Designing a minibinder for a bacterial polymerase nucleotidyl transferase domain-containing protein

Target sequence: MRRTDILNVLRQHLPMLRERFGVRELAVFGSTARDEASDRSDIDVLVTFETGAHVGFFKLAELKDFLEGALGMPVDLLTPASLHPRIRDRVLKEAVRAG

Starting binder sequence: SKEIIRRLKAAFEFLIKVFSRFPDLSKKQQENKKWAEDKLAEAENGELKVNSENLRKLKETIESVDKLLKENGMDYGGVPPDLLEYIDELIAQQ

Backbone model:
Amino acid sequence: MRRTDILNVLRQHLPMLRERFGVRELAVFGSTARDEASDRSDIDVLVTFETGAHVGFFKLAELKDFLEGALGMPVDLLTPASLHPRIRDRVLKEAVRAG
Amino acid sequence: SKEIIRRLKAAFEFLIKVFSRFPDLSKKQQENKKWAEDKLAEAENGELKVNSENLRKLKETIESVDKLLKENGMDYGGVPPDLLEYIDELIAQQ
């Protein structure tokens, strides 16, 4: 899938993701954001949540499963806090927002 | 049950993913990653035993990952509390 195809799928679902999961922002990063991903690459997705959403481990796992189903590809779902500090600033700069 | 297996699979997948983000795992960390990979495969094949031994090892491995994340500044709150609470509940049911 091309970057624009991935972003369009994410944007299509974003209203439901906001309502059901408390998603504030959703973006792609890594090879997907650079439009260099192969069909065999995991899709790197960065998510932030609304203040007070209290998304725990199992809700995050549910979100990951949903995104994999919607995209038909493996998803590596991360929050900014789960990024290694060494790469965090670079990832945040390169991320391409779906919304 | 089916829900228990699904949740344990999510836990194994999480551990494997975290370990995979570190190129310089210790020998013990590599063993723990392999253990998690074996358990995920067992869960996928319907062969995972939900027993005290596996649950305690899972808890120990989650705690090891929490330490690894904190030592590297990768999680402001460590492993999410609901995961450990769930594993503790399962252990108590044994």

All structures and binding effects here are computed rather than measured, and they may be mistaken.

Q: What do the mutations F14V/Y76E/D82L do to the starting binder, which is the current lead?

A: They are predicted to be strongly deleterious, and no reliable pose emerges. Binder F14 lay against target F57, while D82, in helix 4, hydrogen-bonded to the backbone of target F57 and F58. Leucine's side chain cannot make those bonds, a plausible cause. Y76 had no stable contact.

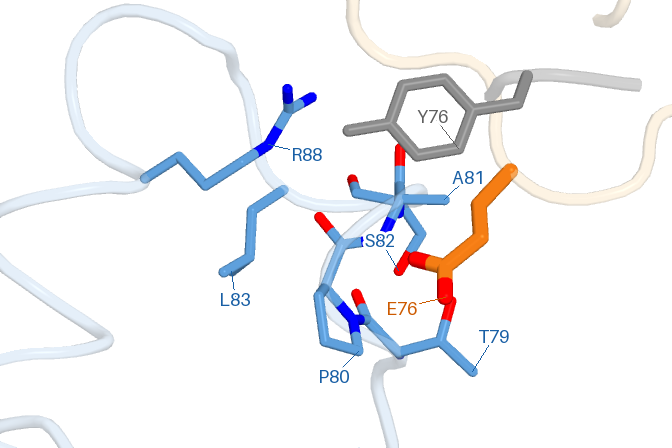
Y76E overlaid on the lead's pose near target A81, S82 and R88, with the old side chain gray, the new one orange and the target blue. Each close-up shows one of several predicted models, with close polar atoms joined by dashes; a bond that most other predictions lack is treated as absent in the text.

Q: How does R7E/A11Y, in helix 1, fare?

A: Computed binding drops sharply, with no dependable pose. Binder R7 rested on target F58, and A11 grazed target F57. Glutamate may cover an aromatic ring less well than arginine, or tyrosine may crowd the site.

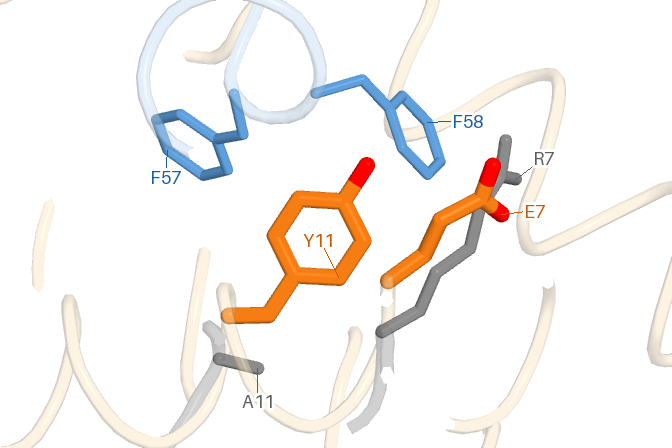
R7E and A11Y beside target F57 and F58.

Q: What about R7S/A11Q at the same positions?

A: This pair is also predicted to be highly deleterious, and its pose is uncertain. Serine probably cannot reach target F58 as arginine did, and glutamine puts a polar group near target F57.

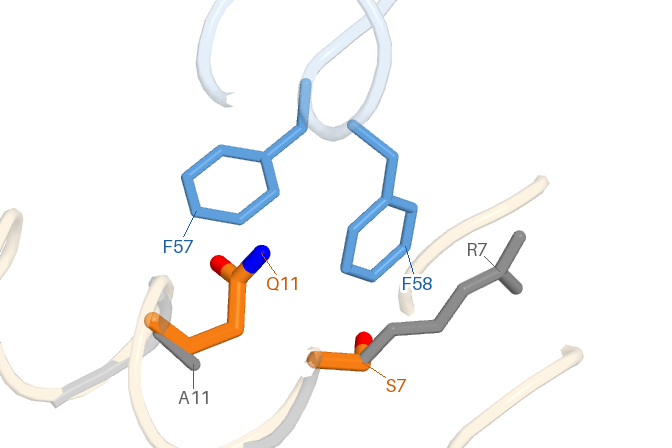
R7S and A11Q overlaid on the lead's pose beside target F57 and F58.

Q: What follows from R21I/M74S/Y76V?

A: The predicted effect is neutral, so the lead stays. The binder shifts, losing R21's salt bridge to target D76, K17's to target D42, and M74's packing on target S82, L83 and H84. V76 only brushes target A81. The contacts do not explain why these losses are tolerated.

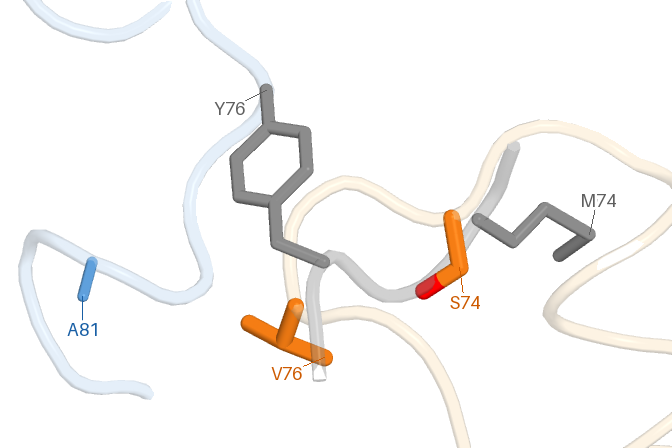
M74S and Y76V near target A81, with the old binder overlaid on the new pose.

Q: How does R7V/F22G/L83D compare with the lead?

A: Computed binding goes far down. V7 still touches target F58, but G22 gives up a faint contact with target H84. In a shifted pose, D83 bonds to the backbone of target F57 and F58, while binder D82 loses its bond to F57. Burying a charge where leucine covered those rings may be costly.

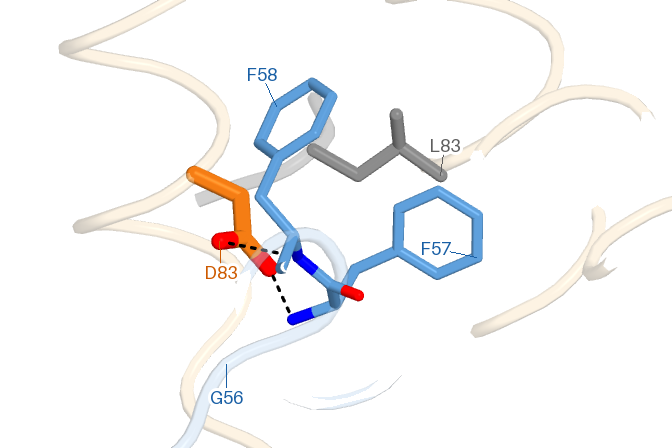
L83D beside target G56, F57 and F58.

Q: What is the effect of A10M/A11L/D82L?

A: It is predicted to be severely deleterious, leaving no trustworthy pose. Both alanines sat near target F57, where larger side chains may not fit, and leucine again removes binder D82's hydrogen bonding.

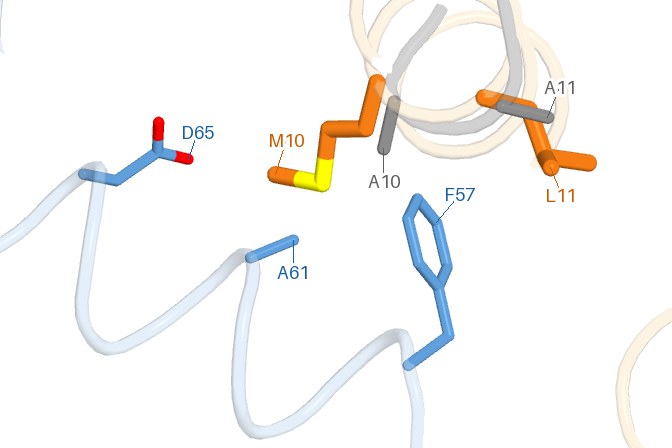
A10M and A11L near target F57, A61 and D65.

Q: What happens with Y76Q/E89S?

A: Computed binding goes up, and this mutant becomes the current lead. Neither old residue had a stable contact. Now Q76 grazes target A81, S89 makes no lasting contact, and binder P80 gains packing on target G56. These small differences do not clearly explain the gain.

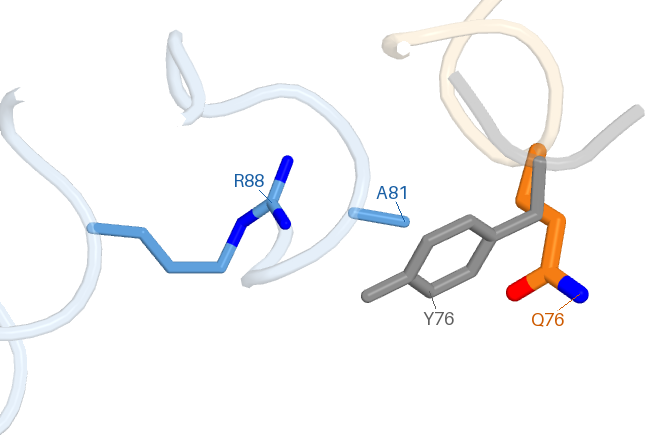
Y76Q near target A81 and R88.

Q: How does the binder respond to F22V/Q76Y/D82E?

A: The set is predicted to be beneficial and is carried forward. E82 keeps aspartate's bonds to the target backbone and adds packing on target F58, perhaps through its extra reach. The restored Y76 rests on target S82, while V22 loses contact with target H84. Elsewhere, binder R6 forms a salt bridge with target D65 and binder N72 hydrogen-bonds to target H84, though F14 leaves target F57. No one mutation can take the credit.

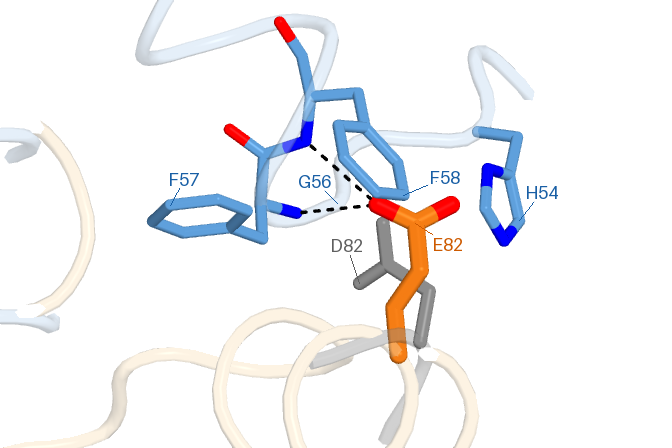
D82E beside target H54, G56, F57 and F58.

Q: What does R21K/M74V/E82V do?

A: Computed binding falls steeply, and the pose is unresolved. Lysine retains the charge with which R21 paired with target D76, but valine is shorter than M74, which touched target H84. At 82, valine removes the carboxylate that accepted hydrogen bonds from the target backbone, a likely contributor.

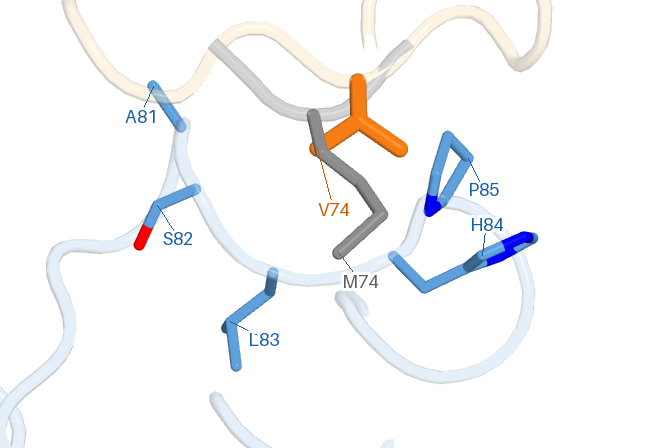
M74V overlaid on the lead's pose near target S82, L83 and H84.

Q: How does P23R/G73F/G78R turn out?

A: It is predicted to be strongly deleterious. Binder G73 used its backbone to bond to target R88; in the shifted pose, F73 lies on target H84 instead. Neither new arginine keeps its predecessor's light contacts, and R6's salt bridge breaks. Replacing glycines and a proline may distort the local backbone.

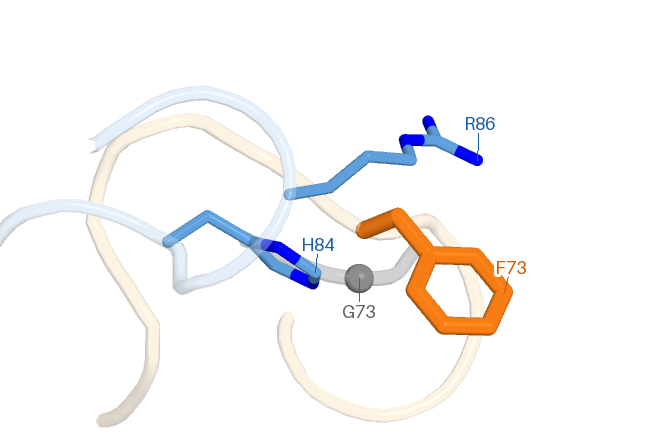
G73F near target H84 and R86, with the old binder overlaid on the new pose.

Q: And R6Q/E82V/L83M?

A: Computed binding is much lower, with no credible pose. Glutamine lacks the charge R6 offered target D65, and valine cannot replace E82's hydrogen bonds. Methionine keeps position 83, which packed on target F57, hydrophobic, but its own effect is unknown.

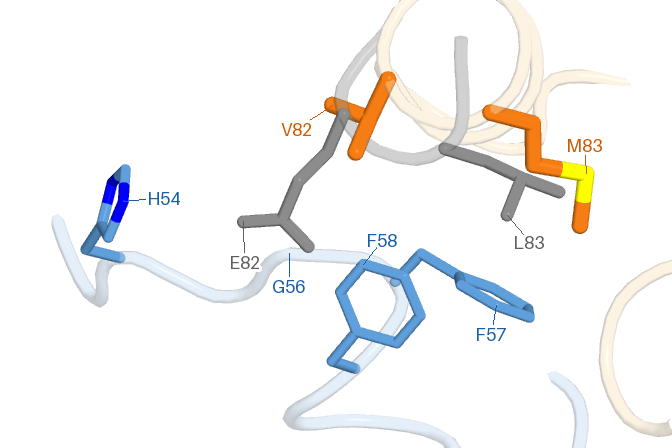
E82V and L83M beside target H54, G56, F57 and F58.

Q: What comes of N72Q/Y76W/Y86R?

A: A large deleterious effect is predicted. Q72 still bonds to target H84 but no longer packs on it, and R86 still touches target F58. W76 adds packing on target L78 and a bond to the backbone of target S82. However, the salt bridges of binder R6 and K17 disappear, which may outweigh those additions.

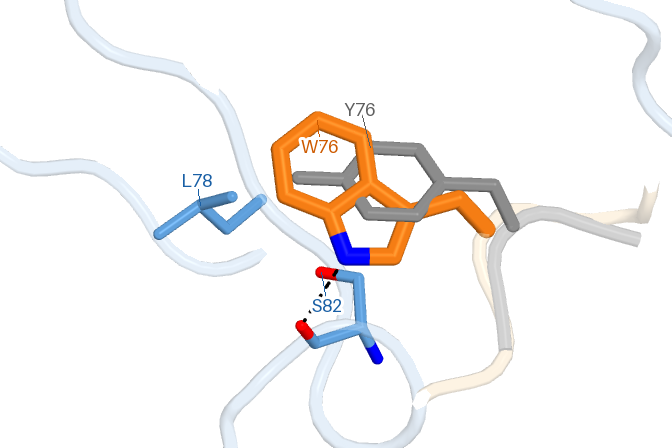
Y76W beside target L78 and S82.

Q: What does the prediction say about R7Q/E82V?

A: Computed binding goes down heavily. Q7 stays on target F58, whereas V82 loses both glutamate's packing and its bonds to the target backbone, making it the likelier cause. Salt bridges from binder R6 to target D65 and binder E13 to target K64 also vanish.

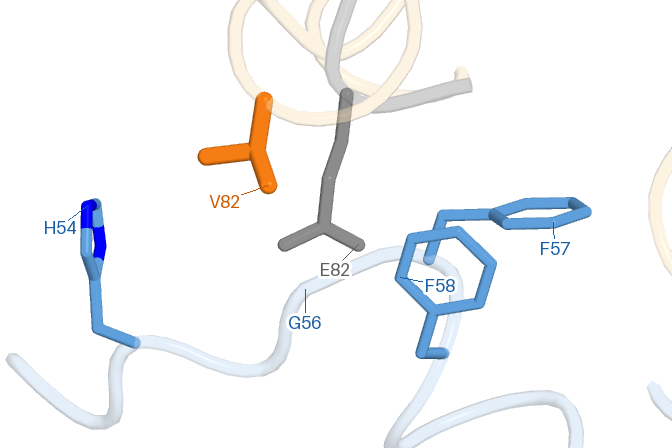
E82V near target H54, G56, F57 and F58.

Q: How does A10I/R21I/M74F perform?

A: The mutant is predicted to be very deleterious. I10 extends alanine's contact from target F57 to F58 and A61, but the binder shifts. I21 loses target D76 and L78, F74 loses target H84, and binder K17 loses its bridge to target D42. R21I appeared earlier in a neutral mutant, so its cost may depend on context.

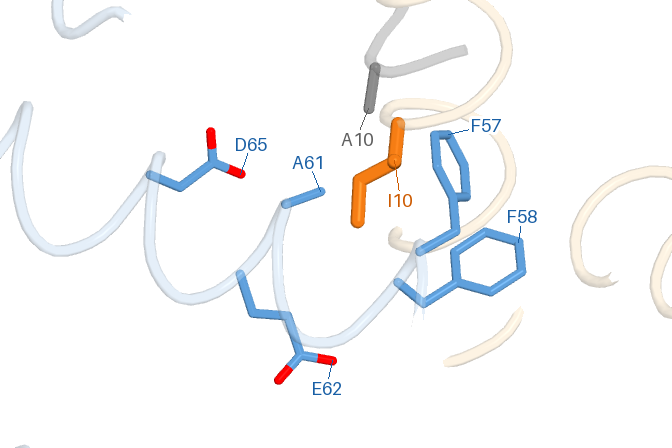
A10I beside target F57, F58 and A61.

Q: What is the result of the loop mutations P23H/M74A?

A: Computed binding declines greatly. H23 loses proline's light touch on target H84 and R86, and A74 only skims the H84 that methionine packed against. The binder moves, and R6's salt bridge breaks. These loops may help position this lead, although an earlier mutant tolerated serine at 74.

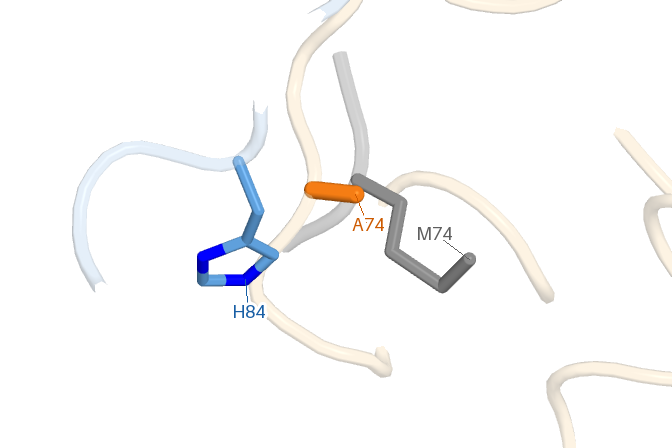
M74A near target H84, with the old binder overlaid on the new pose.

Q: Where does F14E/N72T leave the design?

A: The pair is predicted to be highly deleterious, and no pose is convincing. Binder F14 only grazed target F57, but a charge there could disturb the binder's own packing. Threonine may be too short to reproduce N72's bond to target H84.

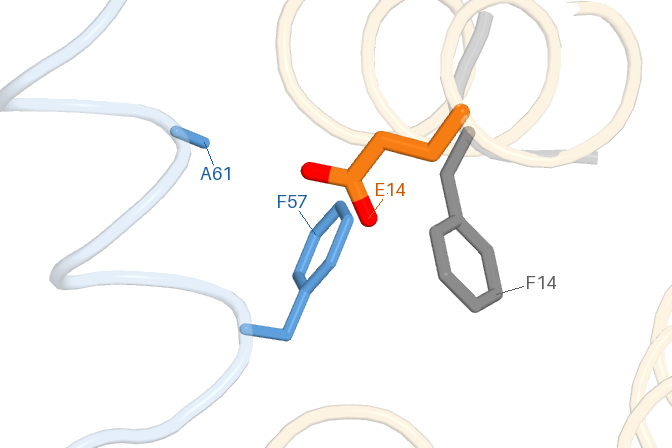
F14E overlaid on the lead's pose near target F57 and A61.

Q: What about R7Y/E13I/N45K?

A: Computed binding rises, making this the current lead. Where R7 touched only target F58, Y7 packs on F57, F58 and A61; an aromatic ring plausibly suits this hydrophobic patch. I13 gives up the salt bridge to target K64, and position 45 remains without a stable contact. Binder G78 gains a backbone bond to target V55, and E82 a bond to target H54. Tyrosine is the likeliest contributor, but it is not tested alone.

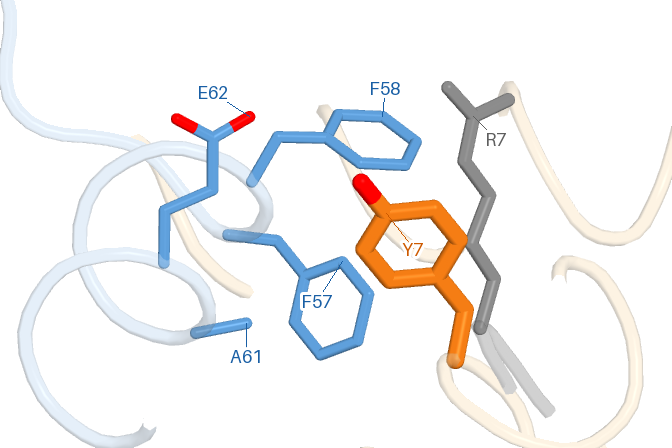
R7Y beside target F57, F58 and A61.

Q: What effect does N72S/V79W have?

A: The prediction is strongly deleterious. S72 loses asparagine's hydrogen bond and only brushes target H84. W79 keeps valine's packing on target G56 and F57 and reaches L60. The lost bond may matter more than the added contact, or tryptophan may fit awkwardly.

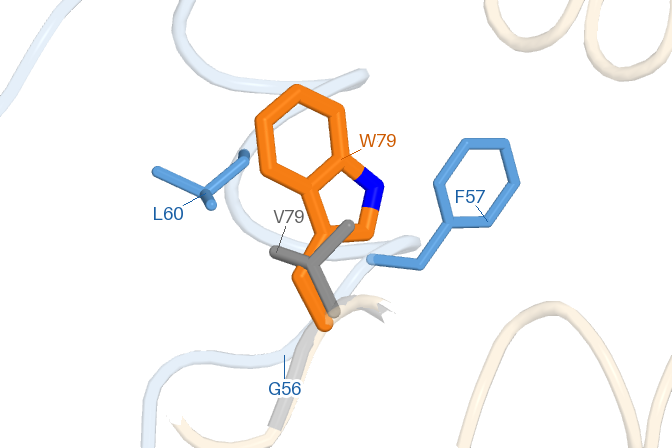
V79W beside target G56, F57 and L60.

Q: How does R6K/V65A fare?

A: It is predicted to be neutral and is not kept. K6 forms a salt bridge with target E62 instead of D65, suggesting that either acid can serve. Binder position 65 has no stable target contact before or after.

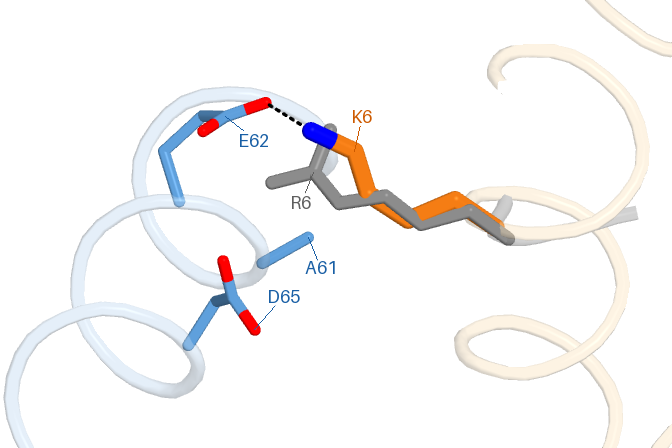
R6K near target A61, E62 and D65.

The best design carries R7Y/E13I/F22V/N45K/D82E/E89S relative to the start, with position 76 back to tyrosine. It has a confidently modelled interface and is predicted to bind far better than the starting binder.

Final binder sequence: SKEIIRYLKAAFIFLIKVFSRVPDLSKKQQENKKWAEDKLAEAEKGELKVNSENLRKLKETIESVDKLLKENGMDYGGVPPELLEYIDSLIAQQ

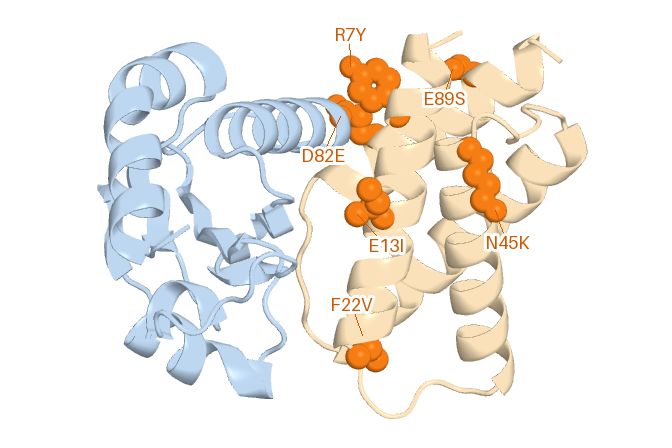
The final complex, with the target pale blue, the binder pale orange and side chains that differ from the start as orange spheres.

The predictions favor covering target F57 and F58 with hydrophobic side chains: binder Y7, A10, V79, L83 and Y86. They also favor an acid at binder 82, glutamate in the best design, to accept hydrogen bonds from the backbone of those target residues. Around this center, they favor positive charges at binder 6, 17 and 21, facing target D65, D42 and D76. Binder N72 and M74 meet target H84, while the backbones of binder G73, D75 and G78 bond to target R88, A81 and S82, and V55, respectively.

The predictions argue against hydrophobic residues at binder 82, a charge at 83, larger residues at 10 and 11, and replacing N72 or those glycines. Each warning comes from combined mutations, so it remains an inference. Extra local contacts do not raise computed binding in mutants that also lose hydrogen bonds or salt bridges elsewhere, unless other gains compensate.